# Fitting an antibody Fv to PCu(A)C

How do you grip a surface where leucines and prolines lie among charged side chains and exposed backbone? A binder must cover the greasy parts without burying polar groups unpartnered. This site on the copper chaperone PCu(A)C, from Actinomycetes, poses that problem across several strands and loops.

Target sequence: MAVPVTTDITPVEKSYWIRWLPNALPAAGYVTLKNSSGQSFDVSKIKSPDYQSVTIYETVVDEESSKMVKLDKFTIPAEGEFVFTPGKHHLKLEKPTRLLTPGDIAQIIFFLSDGKVFKINMPIRTSPELY

Starting Fv: VH: QVQLVQSGAEVKKPGASVKVSCKASGYTSTDYFIHWVRQAPGQGLEWMGYIFLEAGIIKYHQNFKDRVTMTRDTSISTAYMELSRLRSDDTAVYYCARGGSIYDPILILFYWGQGTTVTVSS VL: DIVMSQSPSSLSASVGDRVTITCKSSQSLYNSDFGRNLLAWYQQKPGKSPKLLIYWASNRKSGVPDRFSGSGSGTDFTLTISSLQPEDFATYYCQQSYSEFTFGQGTKLEIK

In silico complex, binder last:
Amino acid sequence: MAVPVTTDITPVEKSYWIRWLPNALPAAGYVTLKNSSGQSFDVSKIKSPDYQSVTIYETVVDEESSKMVKLDKFTIPAEGEFVFTPGKHHLKLEKPTRLLTPGDIAQIIFFLSDGKVFKINMPIRTSPELY
Amino acid sequence: QVQLVQSGAEVKKPGASVKVSCKASGYTSTDYFIHWVRQAPGQGLEWMGYIFLEAGIIKYHQNFKDRVTMTRDTSISTAYMELSRLRSDDTAVYYCARGGSIYDPILILFYWGQGTTVTVSS
Amino acid sequence: DIVMSQSPSSLSASVGDRVTITCKSSQSLYNSDFGRNLLAWYQQKPGKSPKLLIYWASNRKSGVPDRFSGSGSGTDFTLTISSLQPEDFATYYCQQSYSEFTFGQGTKLEIK
Repeated sequence: MAVPVTTDITPVEKSYWIRWLPNALPAAGYVTLKNSSGQSFDVSKIKSPDYQSVTIYETVVDEESSKMVKLDKFTIPAEGEFVFTPGKHHLKLEKPTRLLTPGDIAQIIFFLSDGKVFKINMPIRTSPELY
Repeated sequence: QVQLVQSGAEVKKPGASVKVSCKASGYTSTDYFIHWVRQAPGQGLEWMGYIFLEAGIIKYHQNFKDRVTMTRDTSISTAYMELSRLRSDDTAVYYCARGGSIYDPILILFYWGQGTTVTVSS
Repeated sequence: DIVMSQSPSSLSASVGDRVTITCKSSQSLYNSDFGRNLLAWYQQKPGKSPKLLIYWASNRKSGVPDRFSGSGSGTDFTLTISSLQPEDFATYYCQQSYSEFTFGQGTKLEIK
């Protein structure tokens, strides 16, 4: 059964990618989601045909809790954006359903609080020289 | 509350090796990079490399690649840096510093250990 | 292979002065995947380990006095102390993290 696709959420161009990590480490998903409508949307469910587990993380940087915090949901504000980028938020992507390497593409599906979905195909890339 | 505590000062002869430890306290996660940076007397800071504690992912600076070995023991949240075939110009203060997580690469050295003085003299 | 050049190598200033330290990189430090300039500023007092002041070119670390500010982009960066205090006597280092981690040679600030 097809779930309706939103027309209210668009990705910012060149903001979306999957950061592949060696040693079977989880991948990290990034995207900036732009909301052109006058209503906000909650997102508490995210799925992928390419990863069995998709979880939402926020970066908390202070003297006592320099760590990633799991979120149950996030909100895309009316006429605003929600940003997944290194140092702010990421999608933790685990248990790939097939072999995924840099150069491949994986789909991420965001379920909005209005009952519609936002689907995006994200390119998988090697991490920057950090590691 | 977060602290990086390094092992004590070392005096070594040329040709020997030194192993410096860096223990993270005040948190239980090993999901961070530990960087090693040295400073010779009166000189600037020289980056030596890093290790990601959880999975042991390592990068060495080219100048140290043949002589440095970085290891870790995640059960005690400790990183180690071993420098072999010591020379007198390896006399320096050796710092460890905590970077970000590989999952969230903020690329910043937020916390620094107190430093370990290594003196290499004949 | 990114070279970091600081200017000046040393300076003397009086309490209350505005101090400017510059840092130039041999290539742009802007990383489009992270959306930021990968440059940090550190303060080091004699006998002490370095202390982070500024990250991502212009972000002040929590607890750093607001008289410290960072600016610049690409290859040209500046650390400014708007009103110098006696405790600001130190050596200051810029550091890039675009490709590995490279420090500038340092700027020694002496207070008259």

Binder residues carry HC (heavy chain) or LC (light chain), and unprefixed residues are the target's. Numbering is sequential along each chain. All structures and mutation effects are computed, not measured. Each trial modifies the best design so far, called the working design.

## The heavy-chain loops

Trial 1 combines HC Y32P, A55G and I102L. The tyrosine hydrogen-bonds to the S66 backbone, the alanine touches L25, and the isoleucine meets R19, L21 and L25. Would the complex be more or less stable?

Less stable, by prediction. The leucine preserves the isoleucine's contacts, but proline loses S66 and glycine leaves L25, which may explain the decline.

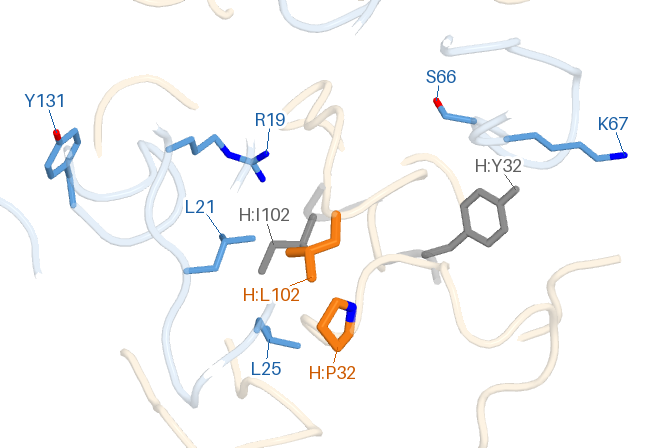
HC I102L and Y32P near R19, L21 and S66, with old side chains gray, new ones orange and target residues blue. Only one of the repeated predictions is pictured each time, with dashes for its possible hydrogen bonds; the text goes by what most predictions agree on, which may be fewer bonds.

Trial 2 makes HC P105L and L107T in CDR-H3. The proline rests against R19 and P86, while the leucine has no settled partner. Is affinity likely to rise or fall?

Likely neither; predicted affinity holds. HC L105 finds no lasting contact and HC T107 only grazes E129, so the proline's contacts seem dispensable, or offset by new backbone hydrogen bonds from HC Y103.

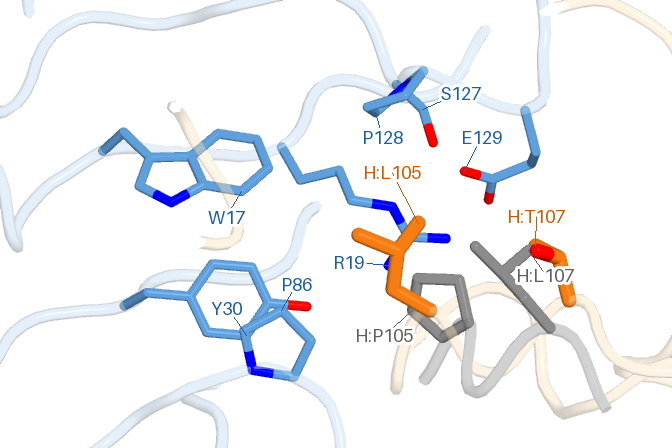
HC P105L and L107T with R19, P86 and E129.

Trial 3 brings HC I57Q, R98Y and Y111L. The isoleucine lies against P22, the arginine brushes S66, and the tyrosine holds nothing steadily. Is this a weaker or stronger partner?

Apparently neither, as modelled. The glutamine leaves P22, and the other two only skim S66 and E64. Gains elsewhere, including LC F34 against W17, may compensate.

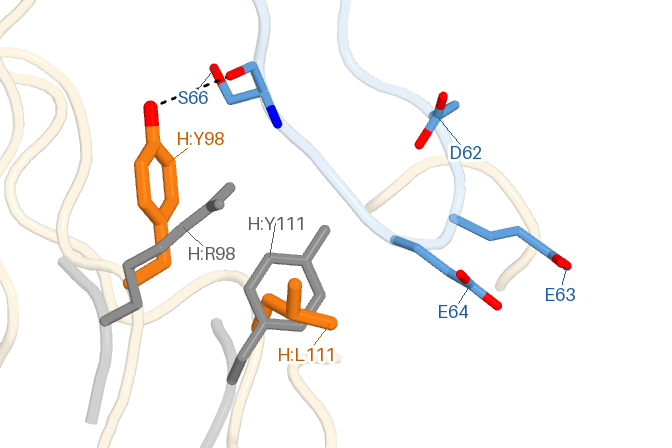
HC Y111L and R98Y beside E64 and S66.

Trial 4 makes HC I57R, I102Y, Y103T and F110I. The old residues touch, respectively, P22; R19, L21 and L25; L21, L25, P26 and M68; and V61. True or false: this variant binds less tightly than the working design?

True, and the predicted loss is large. No reliable placement emerges, so contacts cannot explain it. Shrinking HC Y103 while enlarging its neighbor plausibly spoils a hydrophobic fit.

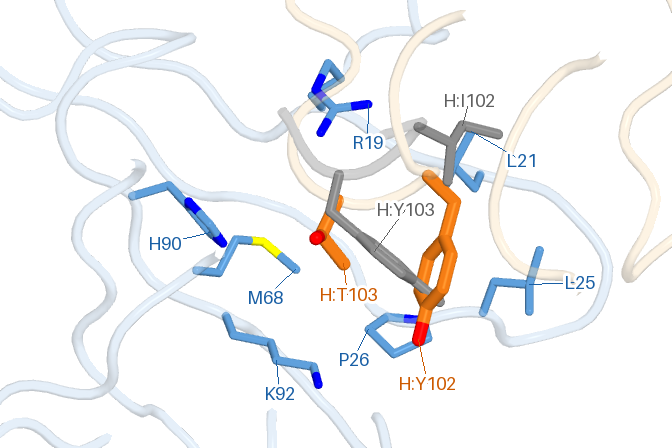
HC Y103T and I102Y with L21, L25, P26 and M68.

Trial 5 joins HC F33L, A55V and P105F with LC G35K. The phenylalanine contacts L130, the alanine L25, and the proline R19 and P86; the glycine has no regular partner. If built, would it beat the working design?

Most likely yes, the prediction says, and all four mutations carry forward. HC F105 reaches T59, V61 and S66, and HC V55 covers N23 and L25, while HC L33 and LC K35 merely graze L130 and K14. Broader packing may be responsible, though no mutation is isolated.

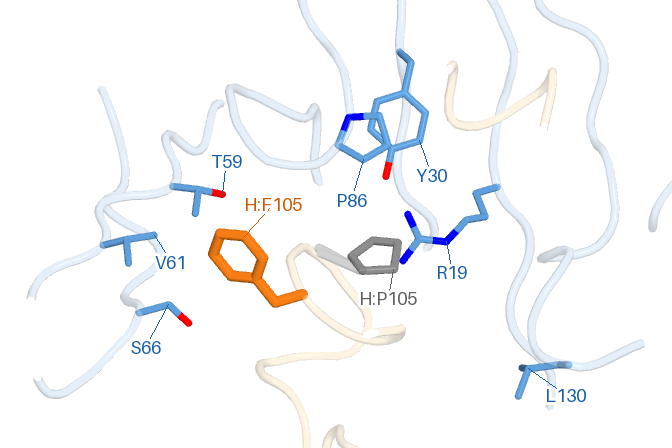
HC P105F among R19, T59, V61, S66 and P86.

Trial 6 makes HC S101L and L107N, where the serine touches M68 and the leucine E129. Would the complex become more or less stable?

Less stable, as computed. The asparagine keeps E129 and the new leucine spreads over S66, K67 and M68, but HC Y111 loses its hydrogen bond to the S66 backbone. Added bulk may disturb this loop's fit even while touching more of it.

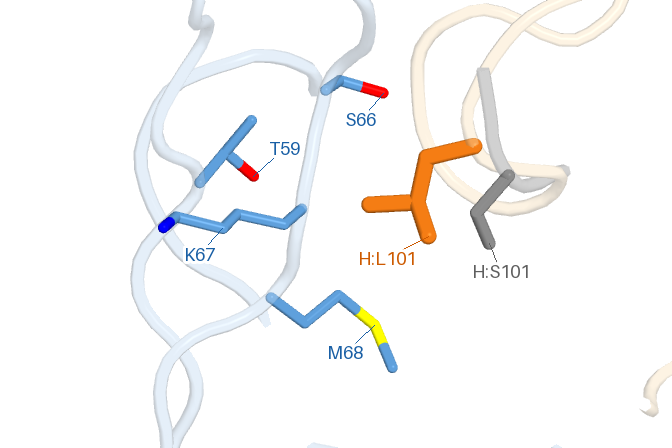
HC S101L beside S66, K67 and M68.

Trial 7 pairs HC E54Q and I102S. The glutamate lies on L25; the isoleucine touches L21 and bonds to R19 through its backbone. Would you expect affinity to be gained or lost?

Probably neither, by prediction. The glutamine leaves L25, while the serine hydrogen-bonds to T59 and touches M68. HC Y103 takes over the R19 bond, suggesting that the loop adjusts to compensate.

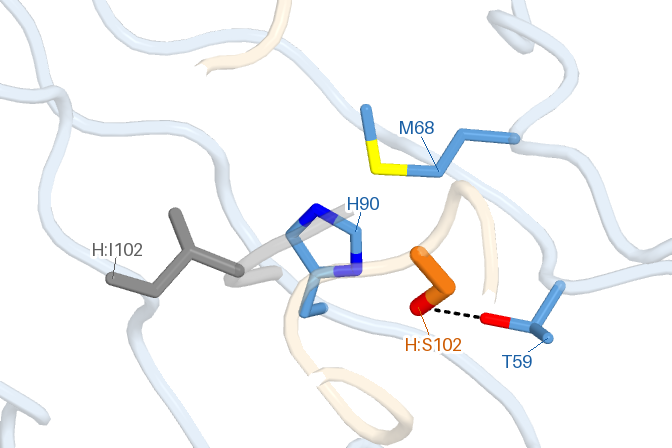
HC I102S with T59, M68 and H90, the old binder overlaid on the new pose.

## Where both chains meet the target

Trial 8 combines HC I57L and S101L with LC F34Y. The isoleucine touches P22, the serine M68, and the phenylalanine R19, P86 and P128. Is the variant a weaker or stronger partner?

Weaker, it appears from the prediction. LC Y34 adds a hydrogen bond to E129, but HC L57 scarcely reaches P22. HC L101 engages S66 while HC Y111 again loses it, casting suspicion on the mutation shared with trial 6.

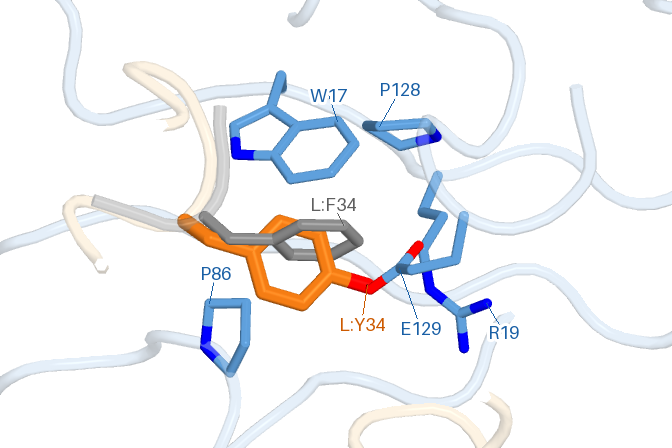
LC F34Y among W17, P86, P128 and E129.

Trial 9 makes HC D31M, E54S and Y111T, plus LC R36Y. The aspartate brushes M68, the glutamate touches L25, the tyrosine holds S65 and S66, and the arginine bonds to the P86 backbone. True or false: binding weakens?

False; predicted binding is roughly equal. The methionine touches L25 as the serine lets go, the threonine bonds to the E64 backbone, and LC Y36 preserves the P86 bond. These exchanges seem to balance.

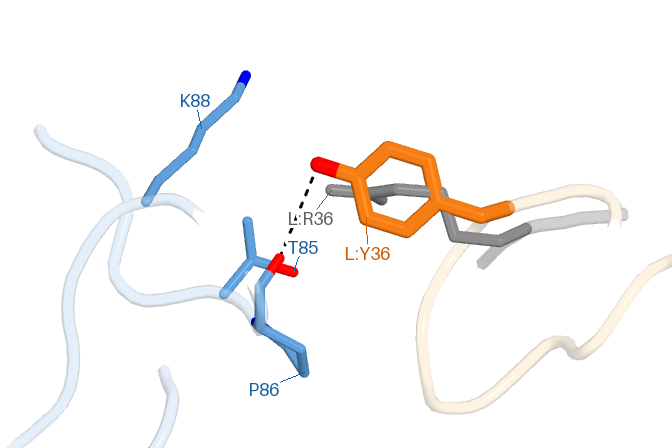
LC R36Y beside T85, P86 and K88.

Trial 10 introduces HC F105V and L107E with LC S62H. The phenylalanine covers T59, V61 and S66, the leucine E129, and the serine D62 and E63. Would this outbind the working design?

Probably not; it is predicted to fall short. The valine only grazes G87, the glutamate sits near the equally negative E129, and the histidine keeps just E63. Lost packing and charge repulsion are both plausible causes.

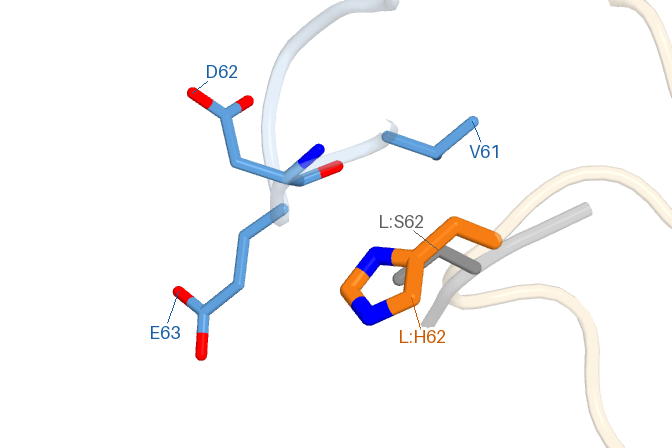
LC S62H beside V61, D62 and E63.

## CDR-H3 and its surroundings

Trial 11 makes HC V55I, D104P and Y111D. The valine touches N23 and L25, the aspartate T59, and the tyrosine S65 and S66. Would the complex be more or less stable?

Far less stable, by prediction, with no trustworthy bound arrangement. Proline may distort CDR-H3, and the new aspartate may be repelled by the acidic stretch from D62 to E64.

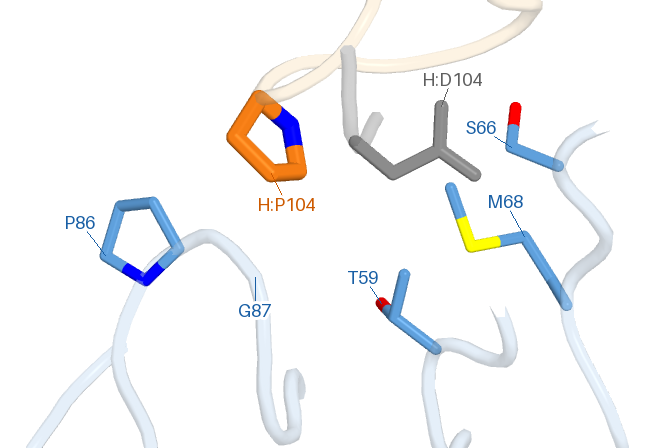
HC D104P with T59, P86 and G87.

Trial 12 pairs HC D104I with LC D33Q. The first aspartate touches T59; the second lies against W17 and P128 and forms a salt bridge with R125. Is the variant likely to gain or lose affinity?

It is predicted to lose a great deal. Its position on the target is uncertain, but removing the salt bridge, making the CDR-H3 position greasy, or both could be responsible.

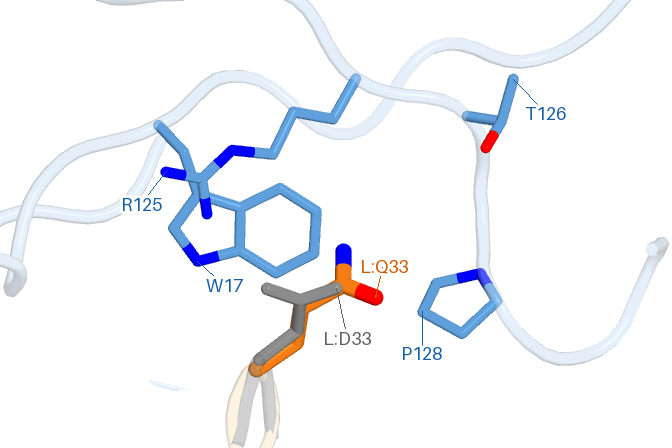
LC D33Q with W17, R125 and P128, the variant overlaid on the earlier pose.

Trial 13 combines HC E54K, I102S and Y103H. The glutamate touches L25, the isoleucine R19 and L21, and the tyrosine L21, P26, M68 and H90. Is this a weaker or stronger partner?

Stronger, as modelled, and it becomes the working design. The lysine has no steady contact, the serine meets M68, and the histidine fits against L21, P26 and A28 while its backbone bonds to R19. HC D104 gains a hydrogen bond to Y30. Since HC I102S accompanies no gain in trial 7, the smaller ring may matter, perhaps together with the serine.

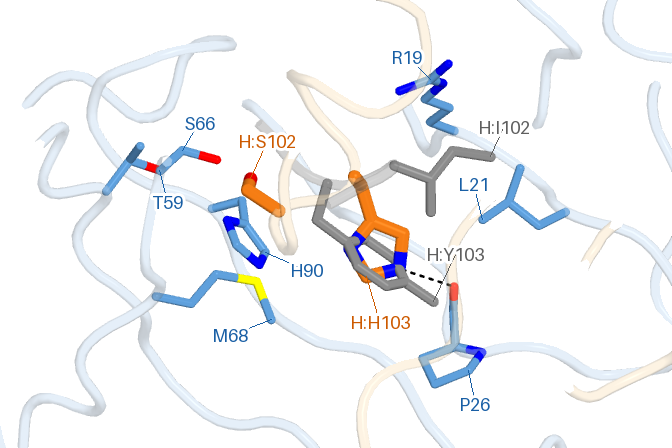
HC Y103H and I102S among R19, L21, P26 and M68.

Trial 14 makes HC I57Y and H103I. The isoleucine touches P22 and N23, and the histidine R19, L21, P26 and A28. True or false: the variant binds less tightly?

False; it is predicted to bind more tightly, and both mutations stay. HC Y57 rests on P22. HC I103 gives up P26 but keeps the R19 bond and nestles against L21, A28 and H90, which may suit a nonpolar side chain better.

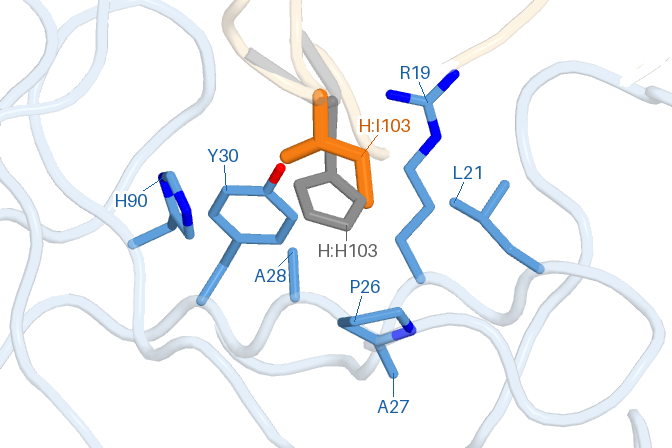
HC H103I among R19, L21, A28 and H90.

Trial 15 pairs HC Y32T and D104R. The tyrosine skims M68, while the aspartate touches P86 and hydrogen-bonds to Y30, T59 and the G87 backbone. If built, would it beat the working design?

Probably not; it is predicted to fall far short, with no dependable placement. A long, positive arginine probably cannot replace a compact hydrogen-bond acceptor here.

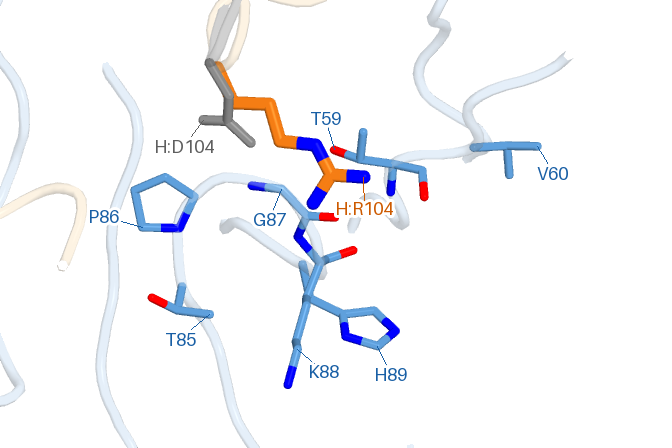
HC D104R with T59, P86 and G87, the variant overlaid on the earlier pose.

## The whole interface

The best design comes from trial 14, includes the mutations of trials 5 and 13, and is predicted to bind far better than the start.

Final Fv: VH: QVQLVQSGAEVKKPGASVKVSCKASGYTSTDYLIHWVRQAPGQGLEWMGYIFLKVGYIKYHQNFKDRVTMTRDTSISTAYMELSRLRSDDTAVYYCARGGSSIDFILILFYWGQGTTVTVSS VL: DIVMSQSPSSLSASVGDRVTITCKSSQSLYNSDFKRNLLAWYQQKPGKSPKLLIYWASNRKSGVPDRFSGSGSGTDFTLTISSLQPEDFATYYCQQSYSEFTFGQGTKLEIK

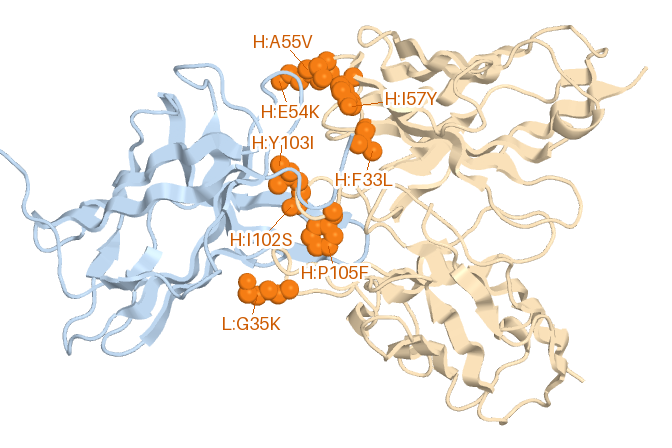
The final complex, with the target pale blue, the binder pale orange and side chains that differ from the start as orange spheres.

The predictions favor a CDR-H3 that mixes small polar residues with hydrophobic ones. HC S101 and S102 hydrogen-bond to S66 and T59, respectively, while HC I103 supplies nonpolar bulk beside L21, A28 and H90. HC D104 bonds to Y30, T59 and G87, and HC F105 lays a ring across T59 and S66.

Around this center, they favor nonpolar surface from HC V55 and Y57 on the loop from P22 to L25, an acidic LC D33 opposite R125, and an aromatic LC F34 among W17, P86 and P128. HC position 54 appears tolerant.

They disfavor replacing HC D104 above all, since every variant doing so fares far worse. Leucine at HC 101, an acid near E129 and lost bulk at HC 105 also accompany losses. Because mutations always arrive in groups, each preference remains an inference.